# A nanobody against the toxin YoeB

The nanobody covers a patch of YoeB, a toxin from the Parcubacteria group, made of strands, a charged loop and neighbouring helices. Every structure and outcome here is a model's prediction of that interface, not a laboratory finding.

Target: MLIIYPSKKFEKSYKQLPKQIKIKAKQKDLIFRENPFDSRLKTHKLKGELKECYAYSVDYSYRVLFHFINRKTVLYLDIGTHRIYQ

Starting nanobody: QVQLVESGGGLVRTGGSLRLSCAASGSSFFVLDMKWYRQAPGLQREWIATITVIGRVNYASSVEGRFTGSRENEETVYLYLNNLEPEDTAVYYCEVYVLKGGRTYWGQGTQVTVSS

The two are predicted to dock like this:
């Protein structure tokens, strides 16, 4: 089971989410902790300036941006719509 | 985009202590490991400590047991220098790796001078 460290940016972005998205994010977080590449997450590696990062889907619009610190530990960088990639 | 400021250097007697700090500033960046180096006159820059983003600290053998690193938050680290000796006299530098863009940044350095 993965260890998750939320960044300050992630925490701030999370607090601003709609309540329905917070509920979905909690459900997806549980799936992620068990298997970060579970097909329900649609986890993918990013390109360009964020090439050391990955994202998974909370729903159609919302994503979690993250970085693997090691094989058991993940840093959550941000959560939100596609604007989080900028 | 990212600026580093080291502080806390100064003149201290042999056996004394100092606390150095390094603060990264800027927006839209994710700072990972922060490292401390030093450079004495006429010598090559020497790695002395790495403070990981989760707060673990690794030390060079030359300072282990005397120096202690810590991380206050994502952007700020400290280096506690204890039992200082004249050979610890150097400019102390902070280096960070910033995740976005994959860039390394250095601070200006802070002078530590240890008198007998």
């Amino acid at each position: 089971m993965l260890i998750i460290y939320p960044s300050k940016k992630f925490e701030k972005s999370y607090k601003q989410l709609p309540k329905q998205i917070k509920i979905k994010a909690k459900q997806k977080d549980l799936i992620f902790r068990e298997n970060p590449f579970d097909s329900r997450l649609k986890t993918h590696k990013l390109k360009g300036e964020l090439k050391e990062c990955y994202a998974y889907s909370v729903d159609y619009s919302y994503r979690v941006l993250f970085h693997f610190i090691n094989r058991k530990t993940v840093l959550y960088l941000d959560i939100g719509t596609h604007r989080i990639y900028q | 985009q990212v600026q580093l400021v080291e502080s806390g250097g100064g003149l201290v007697r042999t056996g004394g202590s100092l606390r150095l700090s390094c603060a990264a500033s800027g927006s839209s960046f994710f700072v990972l490991d922060m490292k401390w180096y030093r450079q004495a006159p006429g010598l090559q820059r020497e790695w002395i400590a790495t403070i990981t983003v989760i707060g673990r600290v690794n030390y060079a053998s030359s300072v282990e047991g005397r120096f202690t690193g810590s991380r206050e938050n994502e952007e700020t680290v400290y280096l506690y220098l204890n039992n200082l000796e004249p050979e610890d006299t150097a400019v102390y530098y902070c280096e960070v790796y910033v995740l976005k863009g994959g860039r390394t940044y250095w601070g200006q350095g802070t002078q530590v001078t240890v008198s007998s």

Numbering is sequential along each chain, not an antibody scheme. Each step edits the binder and is compared with the reference, the best design so far. Edits carry forward only where stated.

## CDR3 and the neighbouring loops

Q: Step 1 puts isoleucine in place of Leu32 and Leu99, and serine in place of Gly101. Leu32 touches target His67, Leu99 lies against target Glu52, Cys53, His67 and Leu77, and Gly101 hydrogen-bonds backbone to backbone with target Glu49. What follows?

A: Predicted affinity is much lower, and no reliable pose emerges. Isoleucine branches nearer the backbone than leucine and may fit poorly, though any edit could be responsible.

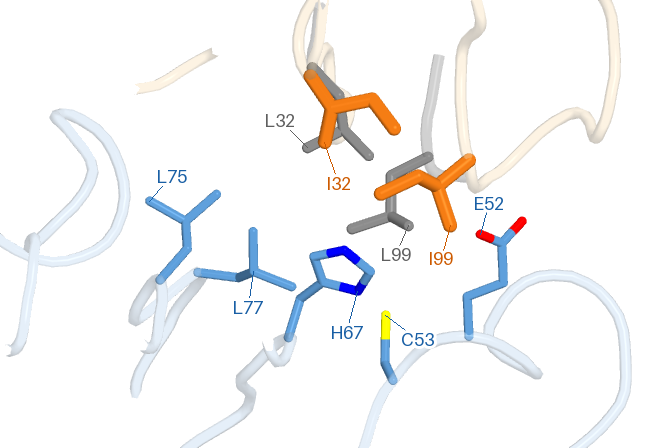
Ile32 and Ile99 near target Glu52, His67 and Leu77, with old side chains gray, new ones orange and target residues blue. The close-ups each come from a single predicted structure, whose polar contacts are dashed; the text follows the consensus of the predictions, so the two can differ.

Q: Step 2 tries serine in place of Gly101, which bonds to target Glu49, and arginine in place of Gly102, which grazes target Glu52. How does it fare?

A: Predicted binding is sharply reduced, with no dependable pose. Arginine could complement these acids, but CDR3 may need a glycine's flexibility.

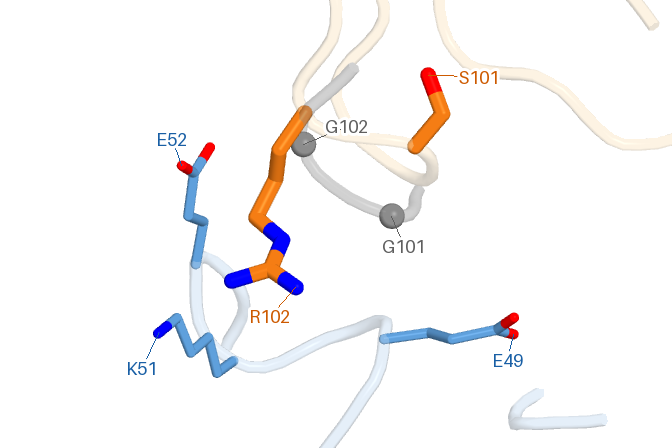
Ser101 and Arg102 near target Glu49, Lys51 and Glu52.

Q: Step 3 has valine in place of Ile54, alanine in place of Leu99 and leucine in place of Lys100. Ile54 touches target Tyr5, Leu99 reaches target His67 and Leu77, and Lys100 meets target Leu50 and the Gln86 backbone. What happens?

A: The modelled interface deteriorates badly and placement is uncertain. Smaller side chains probably leave gaps, and leucine lacks lysine's hydrogen-bonding tip.

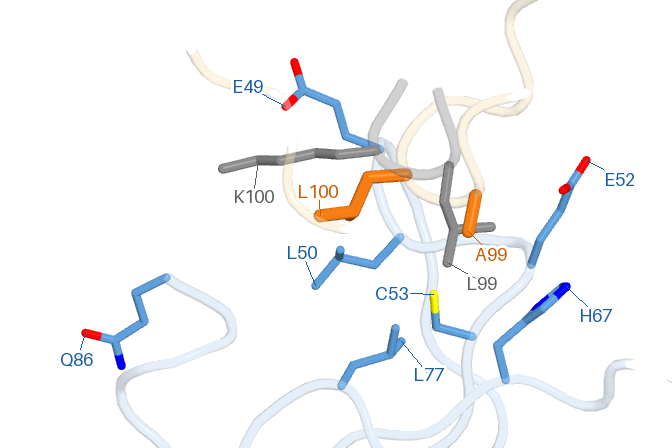
Ala99 and Leu100 near target Leu50, His67, Leu77 and Gln86.

Q: Step 4 puts isoleucine in place of Phe30, threonine in place of Leu32 and tyrosine in place of Ile54. These positions touch target Lys9 and Leu77, His67, and Tyr5, respectively. What is the effect?

A: This is a far poorer predicted binder, without a trustworthy pose. Shrinking the CDR1 side chains may weaken packing, or tyrosine may crowd the strands.

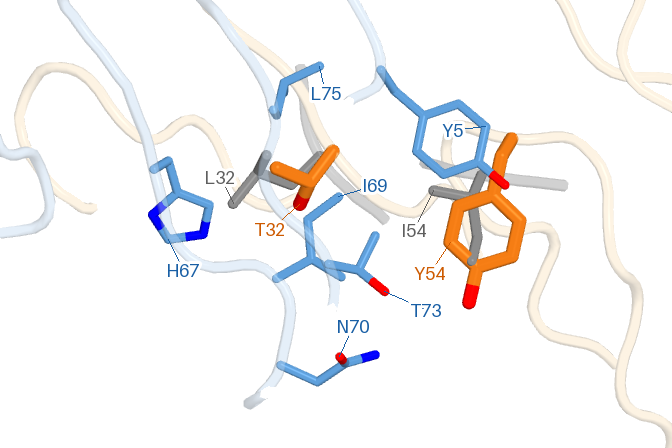
Thr32 and Tyr54 near target Tyr5, His67 and Ile69.

Q: Step 5 uses arginine in place of Tyr97, which hydrogen-bonds to target Glu52, asparagine in place of Leu99, against target Leu77, and tyrosine in place of Lys100, which bonds to target Gln86. What results?

A: The predicted effect is strongly negative, and the pose is unresolved. Polar asparagine plausibly suits leucine's site poorly, but no edit is isolated.

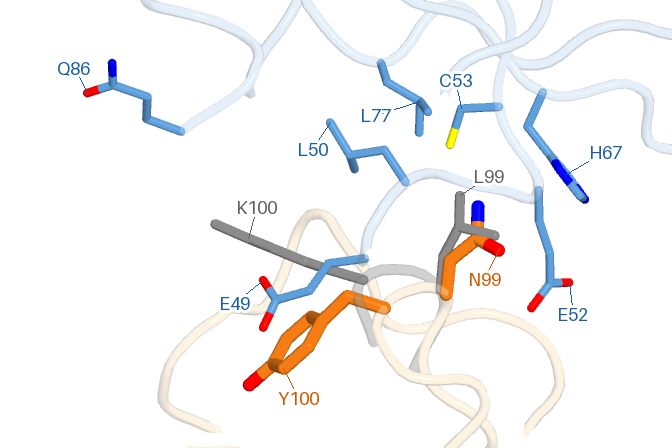
Asn99 and Tyr100 near target Leu50, Glu52, Leu77 and Gln86.

Q: Step 6 puts arginine in place of Lys100, which meets target Leu50 and Gln86, and serine in place of Gly102, barely reaching target Glu52. How does it compare?

A: Predicted affinity is higher, and both edits enter the reference. Arg100 keeps lysine's contacts, while Ser102 hydrogen-bonds to target Glu52. That bond may explain the gain, though arginine could contribute.

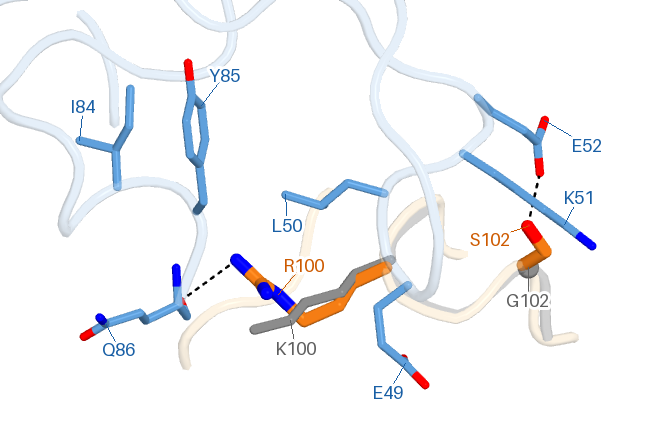
Arg100 and Ser102 near target Leu50, Glu52 and Gln86.

## The surface around target His67 and Glu52

Q: Step 7 tries glutamine in place of Leu32 and threonine in place of Leu99, both neighbours of target His67. What follows?

A: Predicted binding is greatly reduced, with no settled pose. Losing both leucines probably removes useful nonpolar cover.

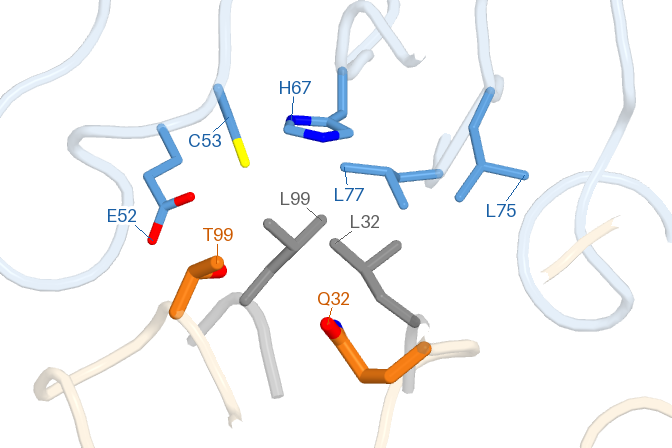
Gln32 and Thr99 near target His67, Leu75 and Leu77.

Q: Step 8 has isoleucine in place of Phe30 and Ser102, and alanine in place of Leu99. Phe30 touches target Lys9, Leu65 and Leu77, Leu99 shares that last contact, and Ser102 bonds to target Glu52. What happens?

A: Predicted affinity is far lower, and the model cannot place the binder reliably. The edits likely thin the hydrophobic packing, and they remove serine's hydroxyl.

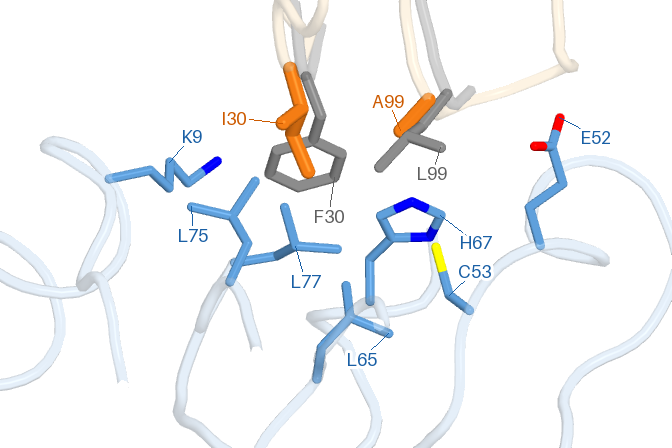
Ile30 and Ala99 near target Leu65, His67 and Leu77.

Q: Step 9 puts tyrosine in place of Leu32, against target His67, glutamate in place of Arg56, which has no steady contact, and arginine in place of Tyr97, bonded to target Glu52. What results?

A: The modelled interface improves, and all three edits carry forward. Tyr32 hydrogen-bonds to target His67 and packs against it and Leu75, while Arg97 forms a salt bridge with target Glu52. Glu56 makes no steady contact, and Leu99 loses target Cys53. The added packing and charge pairing probably help, suggesting that step 5 suffered from its other edits.

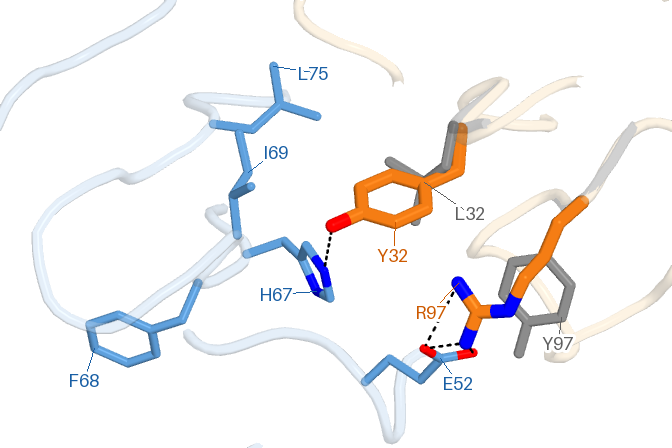
Tyr32 and Arg97 near target Glu52, His67 and Leu75.

Q: Step 10 uses isoleucine in place of Tyr32, leucine in place of Gly101 and glutamine in place of Ser102. The old residues hydrogen-bond to target His67, Glu49 and Glu52, respectively. How does it fare?

A: The predicted effect is strongly negative. Ile32 only brushes target Leu75, and binder Arg103 loses a salt bridge to target Glu49, which Arg100 takes over. Leu101 keeps the backbone pairing and packs against target Glu49; Gln102 bonds to that residue's backbone and touches target Lys51 and Glu52. Such gains apparently cannot offset the lost bonds.

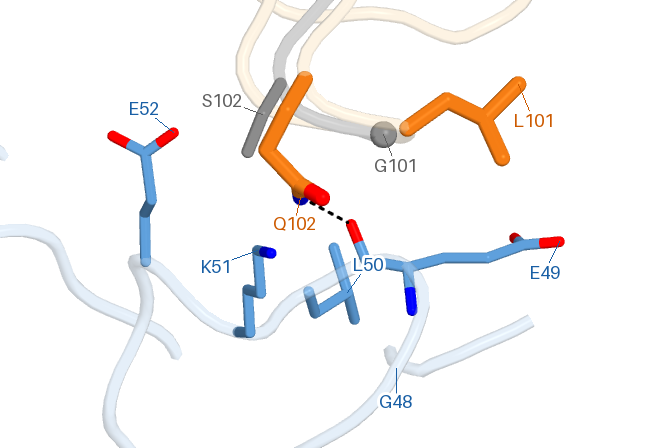
Leu101 and Gln102 near target Glu49, Lys51 and Glu52.

Q: Step 11 tries tyrosine in place of Phe30, against target Leu65 and Leu77, and asparagine in place of Leu99, against target Glu52, His67 and Leu77. What follows?

A: It is a much poorer predicted binder, with an uncertain pose. Both edits bring polar groups to a leucine-rich surface that probably cannot satisfy them.

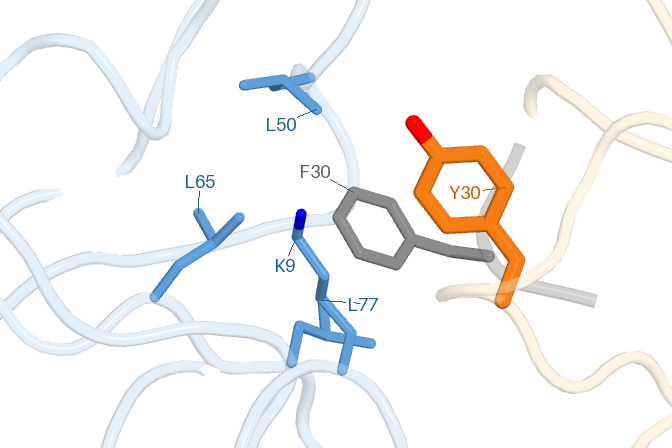
Tyr30 near target Lys9, Leu50, Leu65 and Leu77.

## The target's strands and acidic loop

Q: Step 12 puts leucine in place of Ile54, beside target Tyr5, and aspartate in place of Gly101, bonded to target Glu49. What happens?

A: Predicted binding is heavily reduced, and no credible pose appears. Aspartate may repel the glutamate or constrain the loop; leucine's share is unknown.

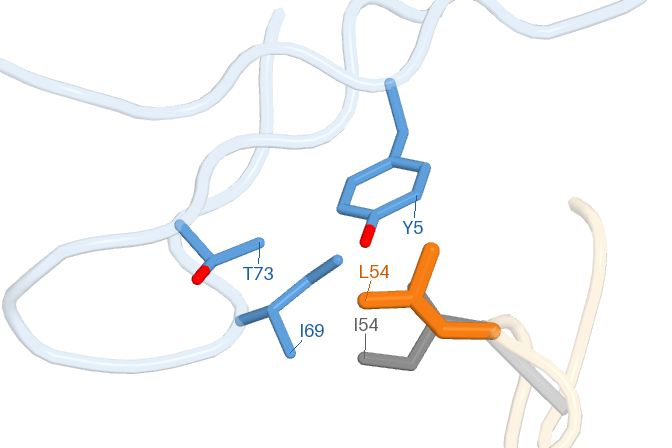
Leu54 near target Tyr5, Ile69 and Thr73.

Q: Step 13 has methionine in place of Phe30, against target Leu65 and Leu77, and histidine in place of Arg97, paired with target Glu52. What results?

A: Predicted affinity is lower. Met30 keeps only target Leu77, and His97 trades the salt bridge for a hydrogen bond. Ser102 gains packing against target Glu52, but Tyr32 loses its hydrogen bond and Arg103 its salt bridge. Reduced packing and charge pairing probably both matter.

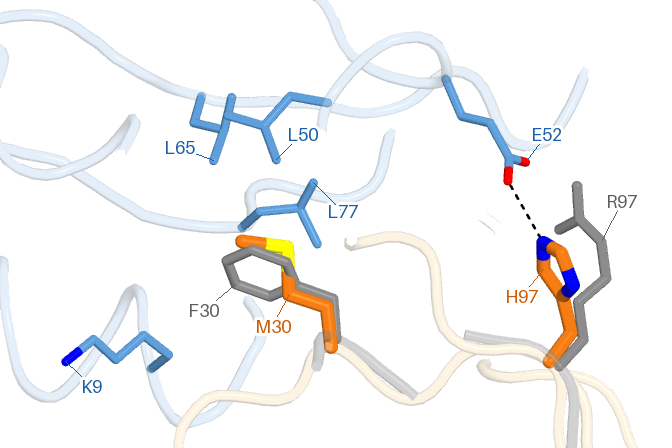
Met30 and His97 near target Glu52, Leu65 and Leu77.

Q: Step 14 uses lysine in place of Arg100, bonded to target Gln86, and leucine in place of Gly101, bonded to target Glu49. How does it compare?

A: The modelled interface deteriorates markedly. Lys100 keeps the bond and touches target Leu50, but Leu101 hardly reaches target Glu49, and Arg103 loses its salt bridge there. Lysine served in the starting design, so suspicion falls mainly on replacing glycine.

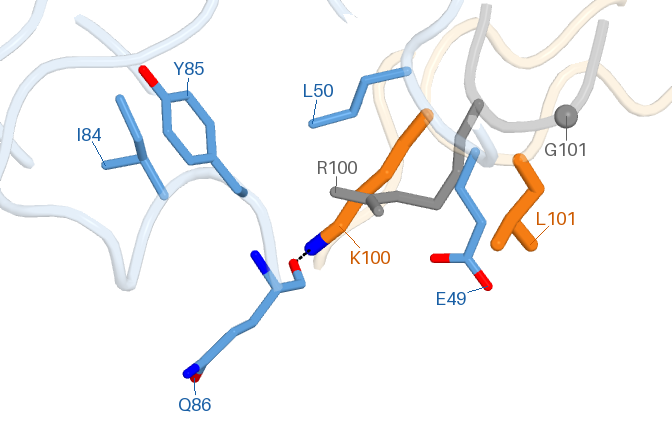
Lys100 and Leu101 near target Glu49, Leu50 and Gln86.

Q: Step 15 puts asparagine in place of Ser28 and isoleucine in place of Val31, neither in steady contact with the target. What follows?

A: Predicted binding is improved, and both edits join the reference. Asn28 just grazes target Lys9, Ile31 makes no steady contact, and Gly101 loses a hydrogen bond to target Glu49 while keeping its backbone pairing. These contacts do not explain the gain.

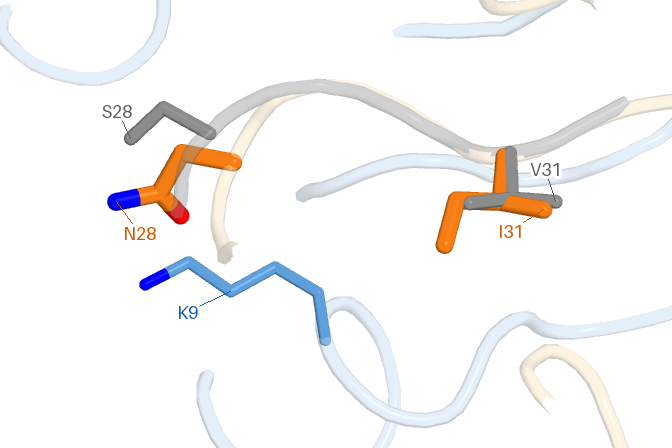
Asn28 and Ile31 with target Lys9.

Q: Step 16 tries phenylalanine in place of Val53, against target Ile69, and asparagine in place of Val98, which skims target Glu52. What happens?

A: Predicted affinity is much lower, with placement in doubt. The ring may be too bulky, or asparagine may unsettle CDR3.

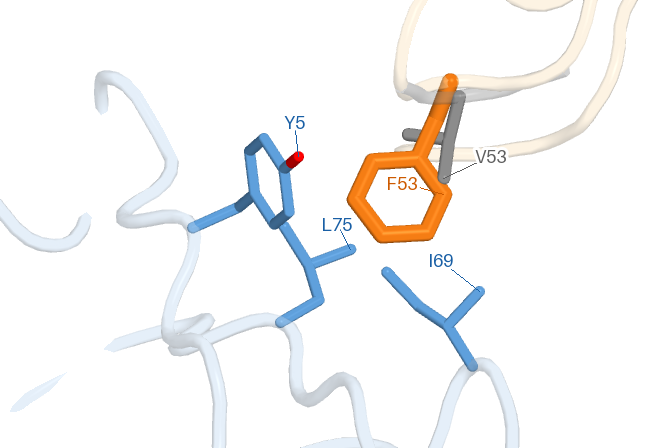
Phe53 near target Tyr5, Ile69 and Leu75.

Q: Step 17 has asparagine in place of Arg97 and glutamate in place of Ser102, both partners of target Glu52. What results?

A: The predicted effect is strongly negative, leaving no reliable pose. Removing a positive charge and adding a negative one likely disfavours this acidic loop.

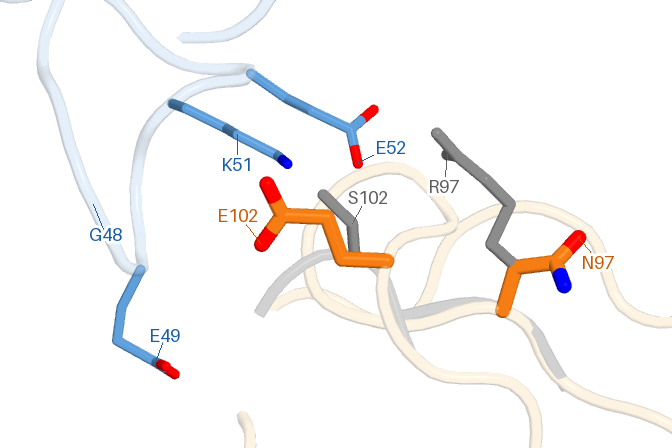
Asn97 and Glu102 near target Glu49, Lys51 and Glu52.

Q: Step 18 puts proline in place of Leu99, against target Glu52, His67 and Leu77, and arginine in place of Ser102, bonded to target Glu52. How does it fare?

A: This is a far poorer predicted binder, without a convincing pose. Proline may distort CDR3 and sacrifice packing, and arginine may be too long here.

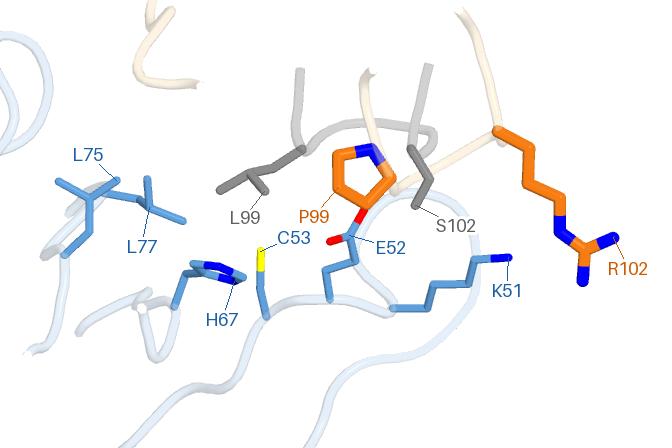
Pro99 and Arg102 near target Glu52, His67 and Leu77.

## The whole interface

The best design comes from step 15 and carries Asn28, Ile31, Tyr32, Glu56, Arg97, Arg100 and Ser102. Its predicted affinity is far higher than the starting design's, and its interface is confidently modelled.

Final nanobody: QVQLVESGGGLVRTGGSLRLSCAASGSNFFIYDMKWYRQAPGLQREWIATITVIGEVNYASSVEGRFTGSRENEETVYLYLNNLEPEDTAVYYCEVRVLRGSRTYWGQGTQVTVSS

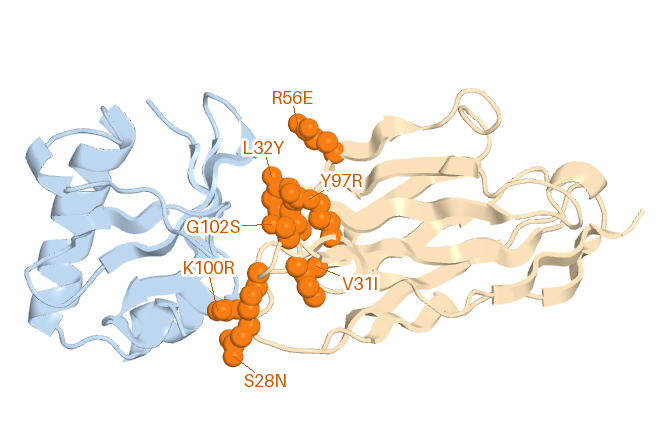
The final complex, with the target pale blue, the binder pale orange and changed side chains as orange spheres.

The predictions favor a hydrophobic centre, with binder Phe30 against target Leu50, Leu65 and Leu77, and binder Leu99 against target His67 and Leu77. Beside it, binder Tyr32 offers packing and a hydrogen bond to target His67. Aliphatic Val53 and Ile54 cover target Ile69 and Tyr5, while the unedited framework residues Glu74 and Glu75 engage target Lys8.

At the acidic loop they favor positive charge and small residues: binder Arg97 and Ser102 for target Glu52, and binder Gly101 and Arg103 for target Glu49. Binder position 100 suits a long basic side chain reaching the target's Gln86 backbone.

They disfavor replacing binder Phe30, Leu99 or Gly101, and putting bulky or acidic residues at 102. Because every step combines edits, each single-position preference remains an inference.